The target was a DUF7344 domain-containing protein, or possibly one domain of it. Its binding site was a mostly helical surface with a nonpolar centre and charged edges, and the binder was a 79-residue helical miniprotein. All structures and binding outcomes here were computed, and none was measured.

Target sequence: MCSQLSEPRCYVLLGARRRREVLRALQDLETPVSVRRLAEAIAASEPEERDRDIIERIHLTLHHNHLPRLAAAQVVDYDSDDGTVTQAANFGTLVGVLERVNASERPWADCME

Starting binder: SPPMTPAEARELLDEITVPVAEAESAEEMGILKLAIAQFSEAPEAKAYIRERLGSSDVSPESRAALRIILAEVDRIDAQ

A model of the two together, with the target as the first chain:
Amino acid sequence: MCSQLSEPRCYVLLGARRRREVLRALQDLETPVSVRRLAEAIAASEPEERDRDIIERIHLTLHHNHLPRLAAAQVVDYDSDDGTVTQAANFGTLVGVLERVNASERPWADCME
Amino acid sequence: SPPMTPAEARELLDEITVPVAEAESAEEMGILKLAIAQFSEAPEAKAYIRERLGSSDVSPESRAALRIILAEVDRIDAQ
């Protein structure tokens, strides 16, 4: 029940660009991974956001907002004391929905059928 | 699958309202509209939105988001 992530809850979680970026980064990183390393990976995917101030801002928003929300949904295990993140039980489910959303190659105005 | 219960619908509406109020791009809104579409399948979906709009506790930001959600439900229903 609460361990199973419903489709509308997936869309709510995926609405935030930063959470989508977390999922993509975690697919490519060996876990456990530090929040700092995760923030660096996210910043590197956006060439115009390589500034150290941007990395620190990403780190803070992951720590205060996105990782707690993903952890509450059992998508990640976030150890805030150690600053580490691992994939959790609902990770595959949420990534699966993300892939379906991304398979729509058209702007949102064209359609989700 | 079974229809969404009233409690589930109210909870989902509250969960959608905050990110709609905070959305900064068409991409974010496009994905959130998928959540709104799922919510719109609830029996009495518009009644839940109007219930929240009638509450004095709703912030101006949440009120604007609720109006966006209502407009999207109306658009879906018109199809």

In the starting model, the binder's Ile31, on helix 2, nestled among the target's Tyr11, Leu14, Gly15, Arg20 and Val101. Binder Leu12, on helix 1, rested on target Pro8, while binder Glu15 and Glu27 formed salt bridges with target Arg9 and Arg20, respectively. Every mutation below was made in the binder, on the best design up to that point, called the current lead.

The first variant combined Glu11→Lys + Leu32→Met + Leu34→Ile. Glu11, on helix 1, had no steady contact; on helix 2, Leu32 lay against target Gly15, and Leu34 against target Tyr11 and Trp108. In silico, affinity declined sharply relative to the starting design. No reliable pose emerged. Reshaping two interface leucines may have spoiled the fit, but the three effects could not be separated.

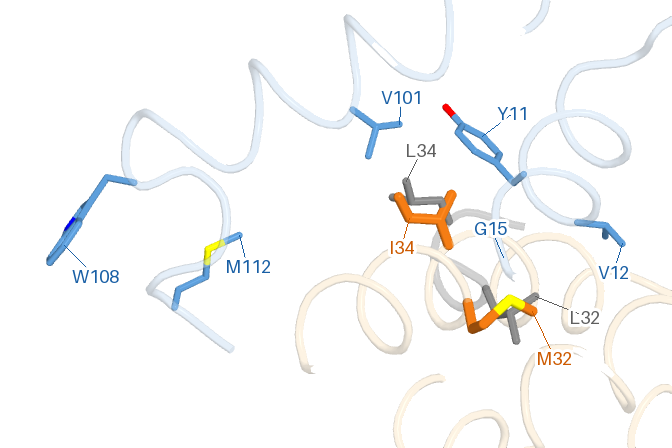
Leu34→Ile and Leu32→Met near target Tyr11, Gly15 and Trp108, with old side chains gray, new ones orange and target residues blue. Dashes in these pictures mark polar contacts in a single prediction; the discussion ignores those that don't recur across predictions.

Gln38→Lys changed a helix 2 residue that touched the target's Pro8 and Tyr11. The binder's predicted grip was tightened, and this variant became the current lead. Lysine kept both contacts and added a salt bridge to target Glu7. In this pose, its long chain and charged tip probably suited a nonpolar patch with an acidic neighbour.

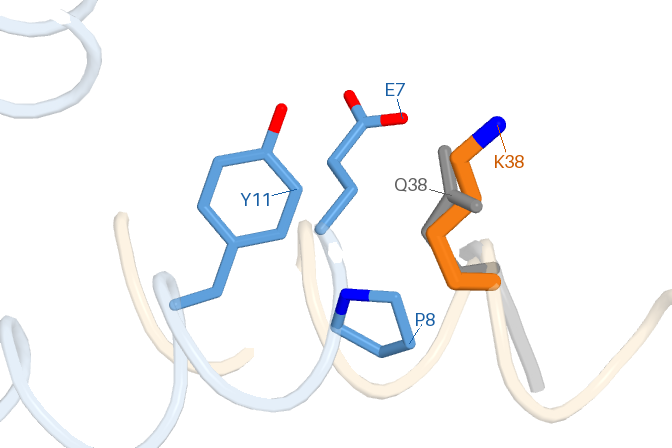
Gln38→Lys beside target Glu7, Pro8 and Tyr11.

Glu27→Asp + Ala35→Met altered two helix 2 residues, one paired with target Arg20, the other just grazing target Pro8, Tyr11 and Val12. With these in place, modelled binding was much weaker than for the current lead. Met35 reached target Tyr11 and Leu14, but the binder shifted, and the salt bridges to target Arg20 and Arg9 were lost. The shorter acid, the bulkier methionine or both could have been responsible.

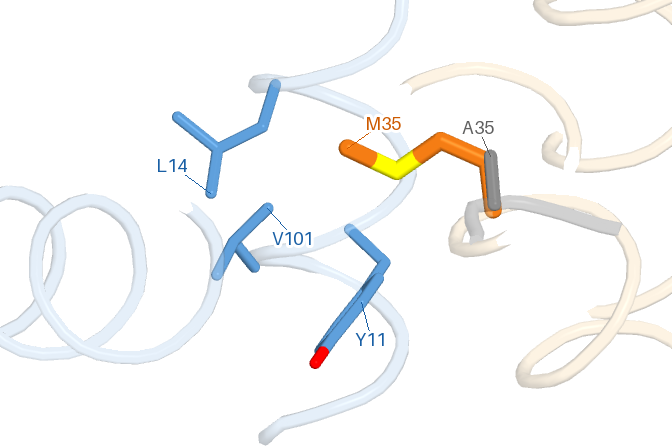
Ala35→Met near target Tyr11, Leu14 and Val101, with the old binder laid onto the new pose.

Glu11→Arg + Leu32→Ala replaced a glutamate that brushed target Arg9 and the leucine covering target Gly15. Computed affinity fell far below that of the current lead, and the binder could not be placed with confidence. Glycine has no side chain, so alanine may have left a gap above it, although the arginine could also have contributed.

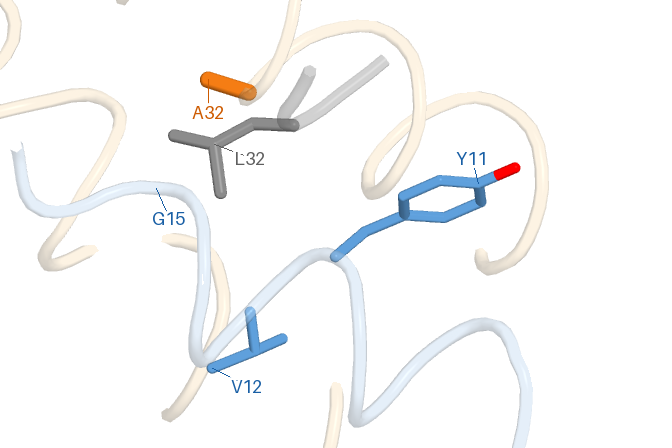
Leu32→Ala near target Tyr11, Val12 and Gly15.

Glu28→His changed a helix 2 residue in only faint contact with target Gly15 and Arg17. The predicted hold on the target was loosened, even though histidine packed against target Gly15. A bulky, largely neutral ring may have suited this arginine-bordered spot less well than a flexible acid.

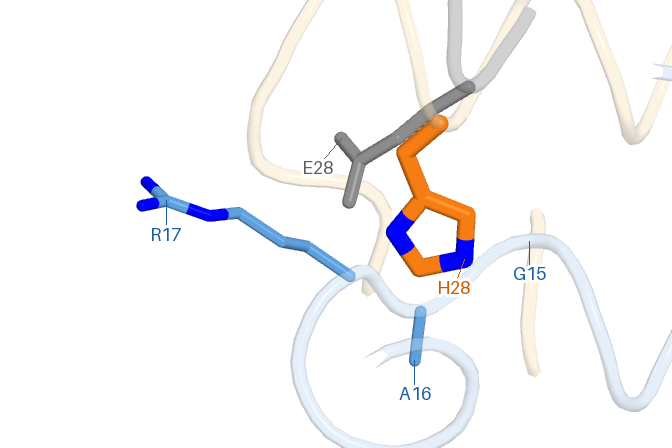
Glu28→His near target Gly15, Ala16 and Arg17.

Leu34→Tyr enlarged a side chain resting on target Tyr11. Binding was expected to be far weaker than for the current lead. The new tyrosine still touched the same target residue, so the contacts did not explain the drop; its rigid ring may simply have fitted less well.

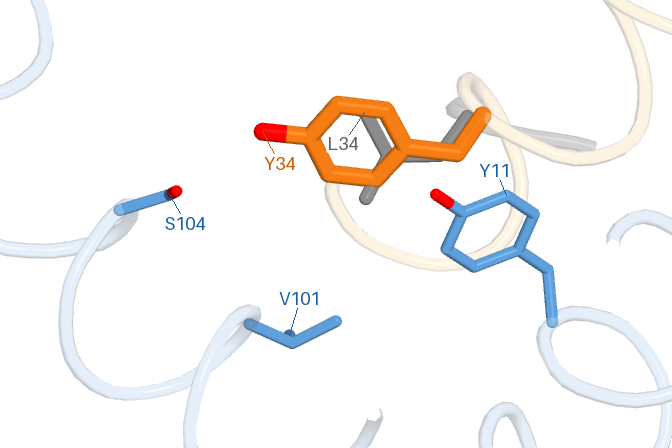
Leu34→Tyr near target Tyr11, Val101 and Ser104.

Ala35→Val added two methyl groups where the binder skimmed target Pro8, Tyr11 and Val12. In silico, affinity dropped steeply, and no dependable pose was found. Alanine's light contact probably reflected a lack of room, and valine, which branches close to the backbone, is also less comfortable in a helix.

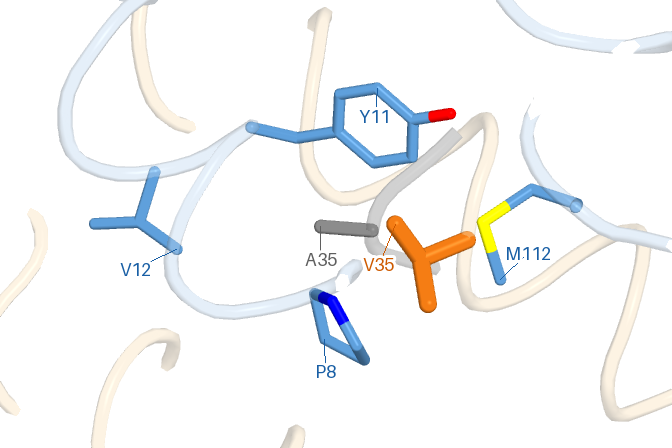
Ala35→Val near target Pro8, Tyr11 and Val12.

In Glu15→Leu + Glu28→Asp + Tyr48→Leu, the outgoing Glu15 had paired with target Arg9, Glu28 had grazed target Gly15 and Arg17, and Tyr48, on helix 3, had made no steady contact. The modelled grip tightened, and all three mutations passed into the current lead.

In a shifted pose, Leu15 met target Gly15, Asp28 formed salt bridges with target Arg17 and Arg20, and Leu48 remained out of contact. Binder Met4 and Glu8 gained target Pro8, while binder Ile31 lost target Tyr11 and Gly15. A short acid between two arginines was a plausible benefit, but no mutation could be credited alone.

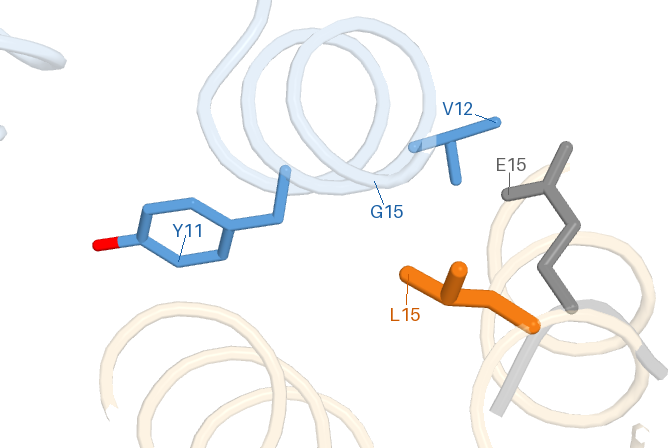
Glu15→Leu near target Tyr11, Val12 and Gly15, with the old binder laid onto the new pose.

Leu15→Tyr put an aromatic ring where leucine touched target Gly15. Predicted binding was about the same, so the current lead was kept. Tyrosine also covered target Val12, and binder Glu11 gained a salt bridge to target Arg9, but binder Ala26 lost a backbone hydrogen bond to target Asn102. Gains and losses may have cancelled.

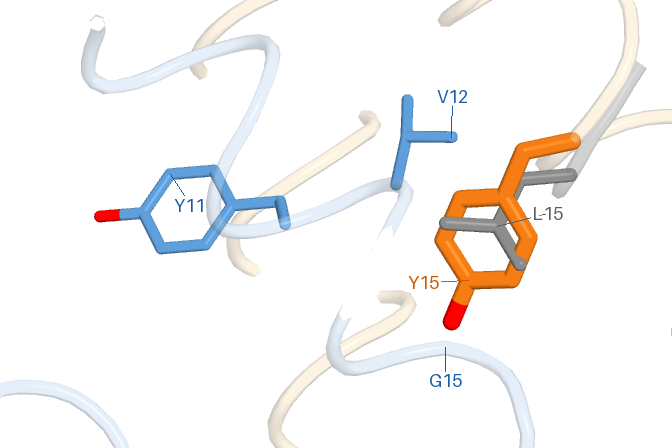
Leu15→Tyr near target Tyr11, Val12 and Gly15.

Asp28→Gln + Ile31→Asp + Leu34→His recast the middle of helix 2. Asp28 had bridged target Arg17 and Arg20, Ile31 had contacted target Leu14, Arg20 and Val101, and Leu34 had met target Tyr11, Val101 and Pro107. Computed affinity declined greatly.

The binder docked differently, with Gln28 out of steady contact, Asp31 on target Gly15 and Ala16, and His34 against target Trp108 and hydrogen-bonded to the backbone of target Gly15 and Ala109. These new contacts apparently could not make up for two hydrophobic anchors and the salt bridges.

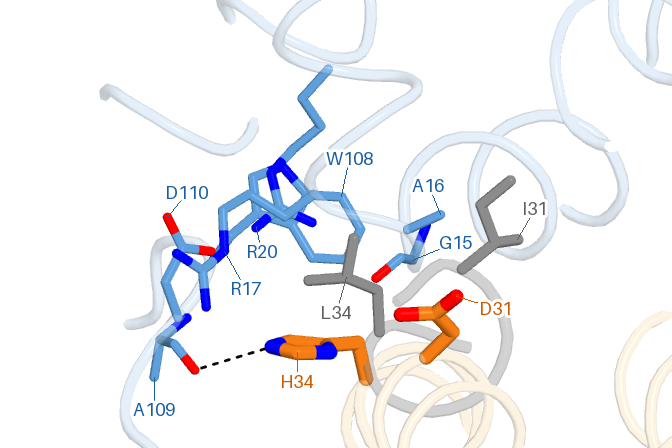
Leu34→His and Ile31→Asp near target Gly15, Ala16, Trp108 and Ala109, with the old binder laid onto the new pose.

Leu15→Phe again replaced the helix 1 leucine lying on target Gly15. The predicted grip stayed essentially as it was, and the current lead stood. Phenylalanine covered target Val12 and Gly15, with the same gain and loss elsewhere as tyrosine. This suggested that the position had room for a ring but little to gain from one, with or without a hydroxyl.

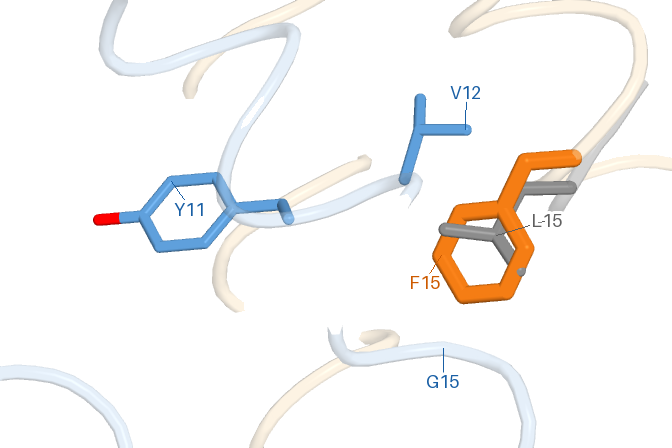
Leu15→Phe near target Tyr11, Val12 and Gly15.

Pro19→Gly + Lys38→Gln replaced a helix 1 proline without steady contacts, and the lysine that touched target Pro8 and Tyr11 and paired with target Glu7. With both in place, modelled binding was stronger, and this variant became the current lead.

Gly19 made no steady contact, while Gln38 touched target Pro8 and hydrogen-bonded to target Glu7. The pose shifted: binder Leu15 settled on target Arg9 and Val12, binder Glu22 paired with target Arg69, and binder Met4 and Glu8 left target Pro8. Because lysine had earlier outperformed glutamine, removing the rigid proline may have helped by letting helix 1 reseat, though this was never tested alone.

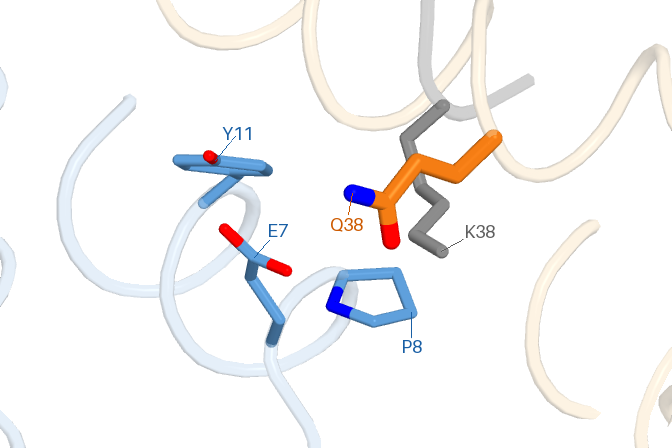
Lys38→Gln beside target Glu7, Pro8 and Tyr11.

Glu22→Lys + Ala35→Tyr + Gln38→Glu altered the helix 1 partner of target Arg69, the alanine skimming target Pro8, Tyr11 and Val12, and the glutamine bonded to target Glu7. In silico, affinity fell far short of the current lead's.

In a different pose, Lys22 paired with target Glu7, Tyr35 lay across target Val12, Gly15 and Ala16 and hydrogen-bonded to target Arg19, and Glu38 was left almost without contact. Two like-charge pairings and a large ring in a tight space could each have disfavoured the previous arrangement.

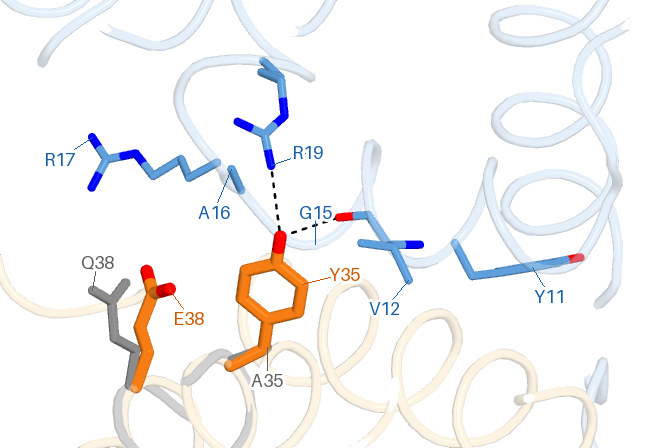
Ala35→Tyr and Gln38→Glu near target Val12, Gly15, Ala16, Arg17 and Arg19, with the old binder laid onto the new pose.

Leu12→Tyr + Glu22→Phe + Leu34→Thr changed the residues facing target Pro8, Arg69 and Tyr11, respectively. The computed grip was greatly loosened. Tyr12 and Thr34 kept their partners, but Phe22 made no steady contact, and binder Gln38 no longer packed against target Glu7. The missing salt bridge and threonine's smaller nonpolar surface were both possible causes.

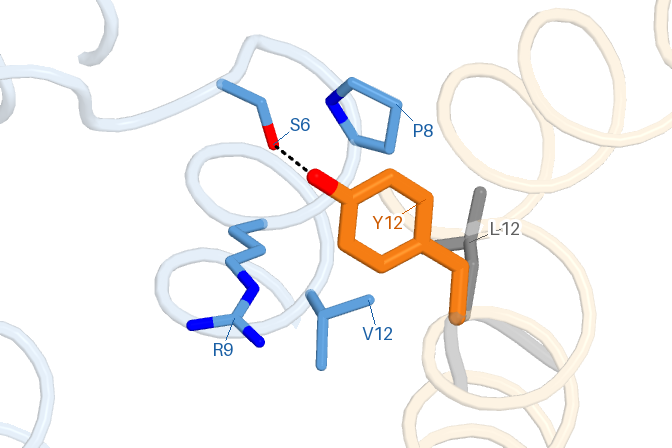
Leu12→Tyr near target Ser6, Pro8, Arg9 and Val12.

Asp28→Trp replaced an acid that sat against target Gly15 and Ala16, hydrogen-bonded to the backbone of target Arg17 and paired with target Arg20. Binding was predicted to be much weaker, and no credible pose remained. So close to the target's backbone, there was probably no room for tryptophan.

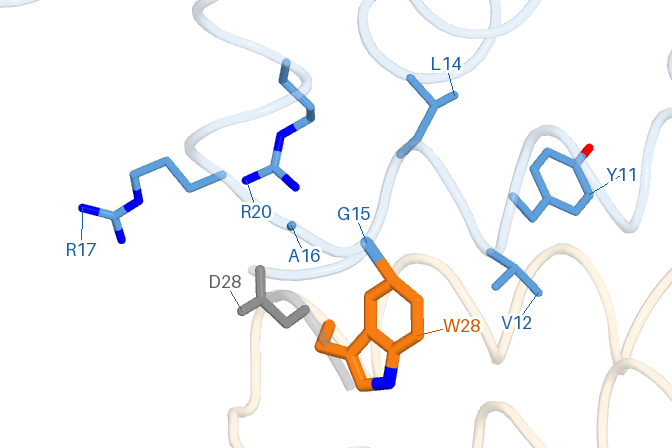
Asp28→Trp near target Gly15, Ala16, Arg17 and Arg20.

In Glu11→Lys + Gln38→Pro + Arg63→Lys, only the outgoing Gln38 had steady contacts, with target Glu7 and Pro8; Arg63 lay on helix 4. Modelled affinity was on par with the current lead, which was retained. Pro38 kept only target Pro8, and neither lysine engaged the target. The hydrogen bond to target Glu7 therefore seemed dispensable, and the tolerance of Lys11 hinted that the leucine mutations had been the trouble in the first variant.

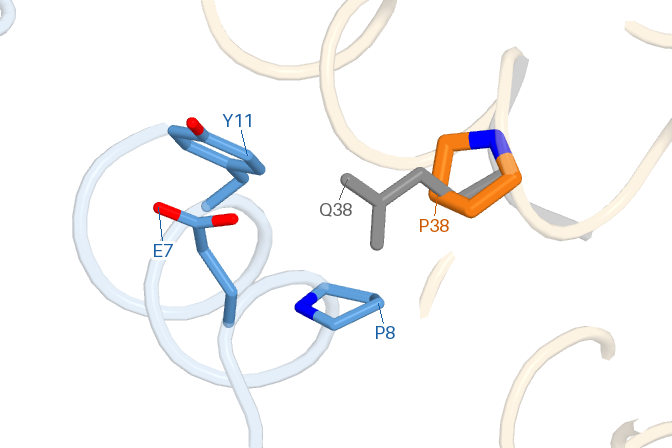
Gln38→Pro beside target Glu7, Pro8 and Tyr11.

Asp28→Ser removed the charge from the residue tucked against target Gly15, Ala16, Arg17 and Arg20. The expected grip was little changed, and aspartate stayed in the current lead. Serine touched target Gly15 and hydrogen-bonded both to its backbone and to target Arg20. A small polar side chain apparently sufficed here without a salt bridge.

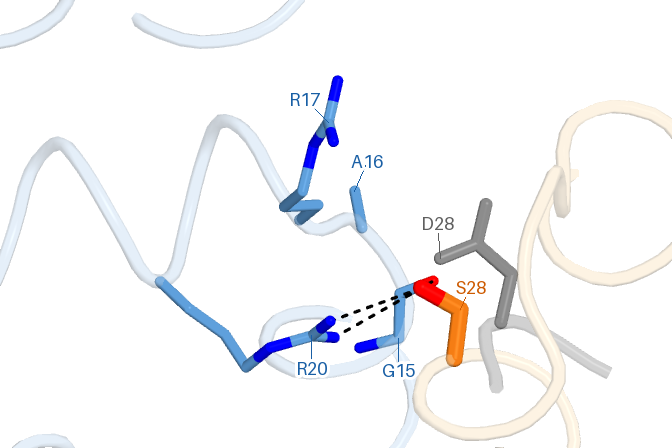
Asp28→Ser near target Gly15, Ala16, Arg17 and Arg20.

Leu32→Tyr + Ala35→Leu enlarged the residue over target Gly15 and the one skimming target Pro8, Tyr11 and Val12. Computed binding was far weaker than for the current lead, with no trustworthy pose. Crowding was a likely cause, in keeping with the earlier valine at position 35, though either mutation could have contributed.

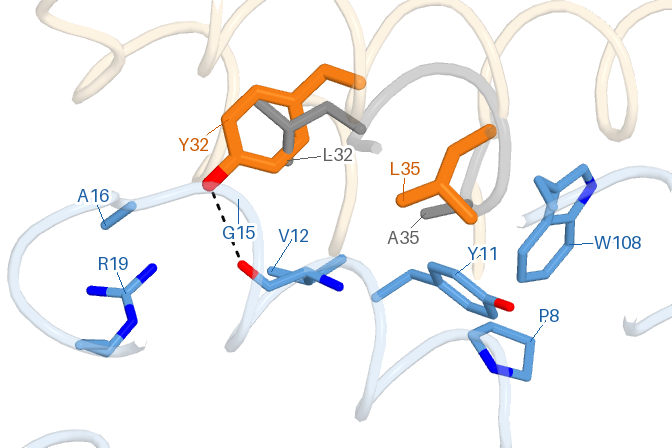
Leu32→Tyr and Ala35→Leu near target Pro8, Tyr11, Val12 and Gly15.

Leu15→Glu + Gln38→Pro replaced the leucine on target Arg9 and Val12 and the glutamine on target Glu7 and Pro8. In silico, affinity roughly matched that of the current lead, which was kept. Glu15 retained both of leucine's contacts and added a salt bridge to target Arg9, while Pro38 touched only target Pro8. Both positions appeared forgiving, although opposing effects could have cancelled.

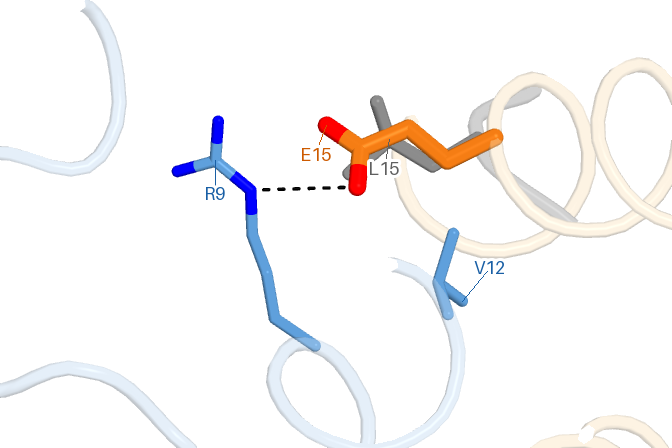
Leu15→Glu beside target Arg9 and Val12.

The best design overall was the lead produced by Pro19→Gly + Lys38→Gln. It differed from the start by Glu15→Leu + Pro19→Gly + Glu28→Asp + Tyr48→Leu, with position 38 back at glutamine. Its interface was confidently modelled, and its predicted binding was far better than that of the starting design.

Final binder: SPPMTPAEARELLDLITVGVAEAESAEDMGILKLAIAQFSEAPEAKALIRERLGSSDVSPESRAALRIILAEVDRIDAQ

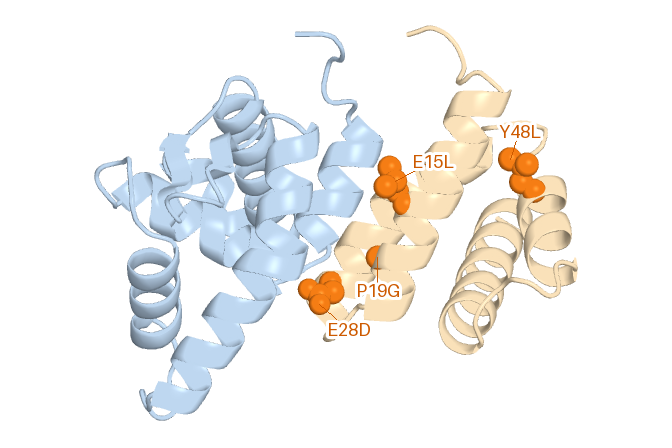
The final complex, with the target pale blue, the binder pale orange and side chains that differ from the start shown as orange spheres.

The predictions favoured a binder whose helix 2 fitted closely over the target's nonpolar centre. Binder Ile31 made the broadest contact, with target Tyr11, Leu14, Gly15, Arg20 and Val101, supported by binder Leu32 on target Gly15, Leu34 on target Tyr11 and a small Ala35. Every variant that altered one of these four fared much worse, although only Leu34→Tyr and Ala35→Val were tested singly. Binder Leu12 added a nonpolar contact with target Pro8.

Around that core, the models favoured polar partners for the target's arginines: binder Glu27 for target Arg20, binder Glu22 for target Arg69, and a short residue, aspartate or serine, at binder position 28. Binder position 15 tolerated leucine, aromatic rings or glutamate, and position 38 accepted glutamine, lysine or proline, depending on the accompanying mutations. The changes the predictions argued against were extra bulk at binder position 35, rings at position 28, reshaping the core isoleucine and leucines and, less certainly, disturbing the acids at positions 22 and 27.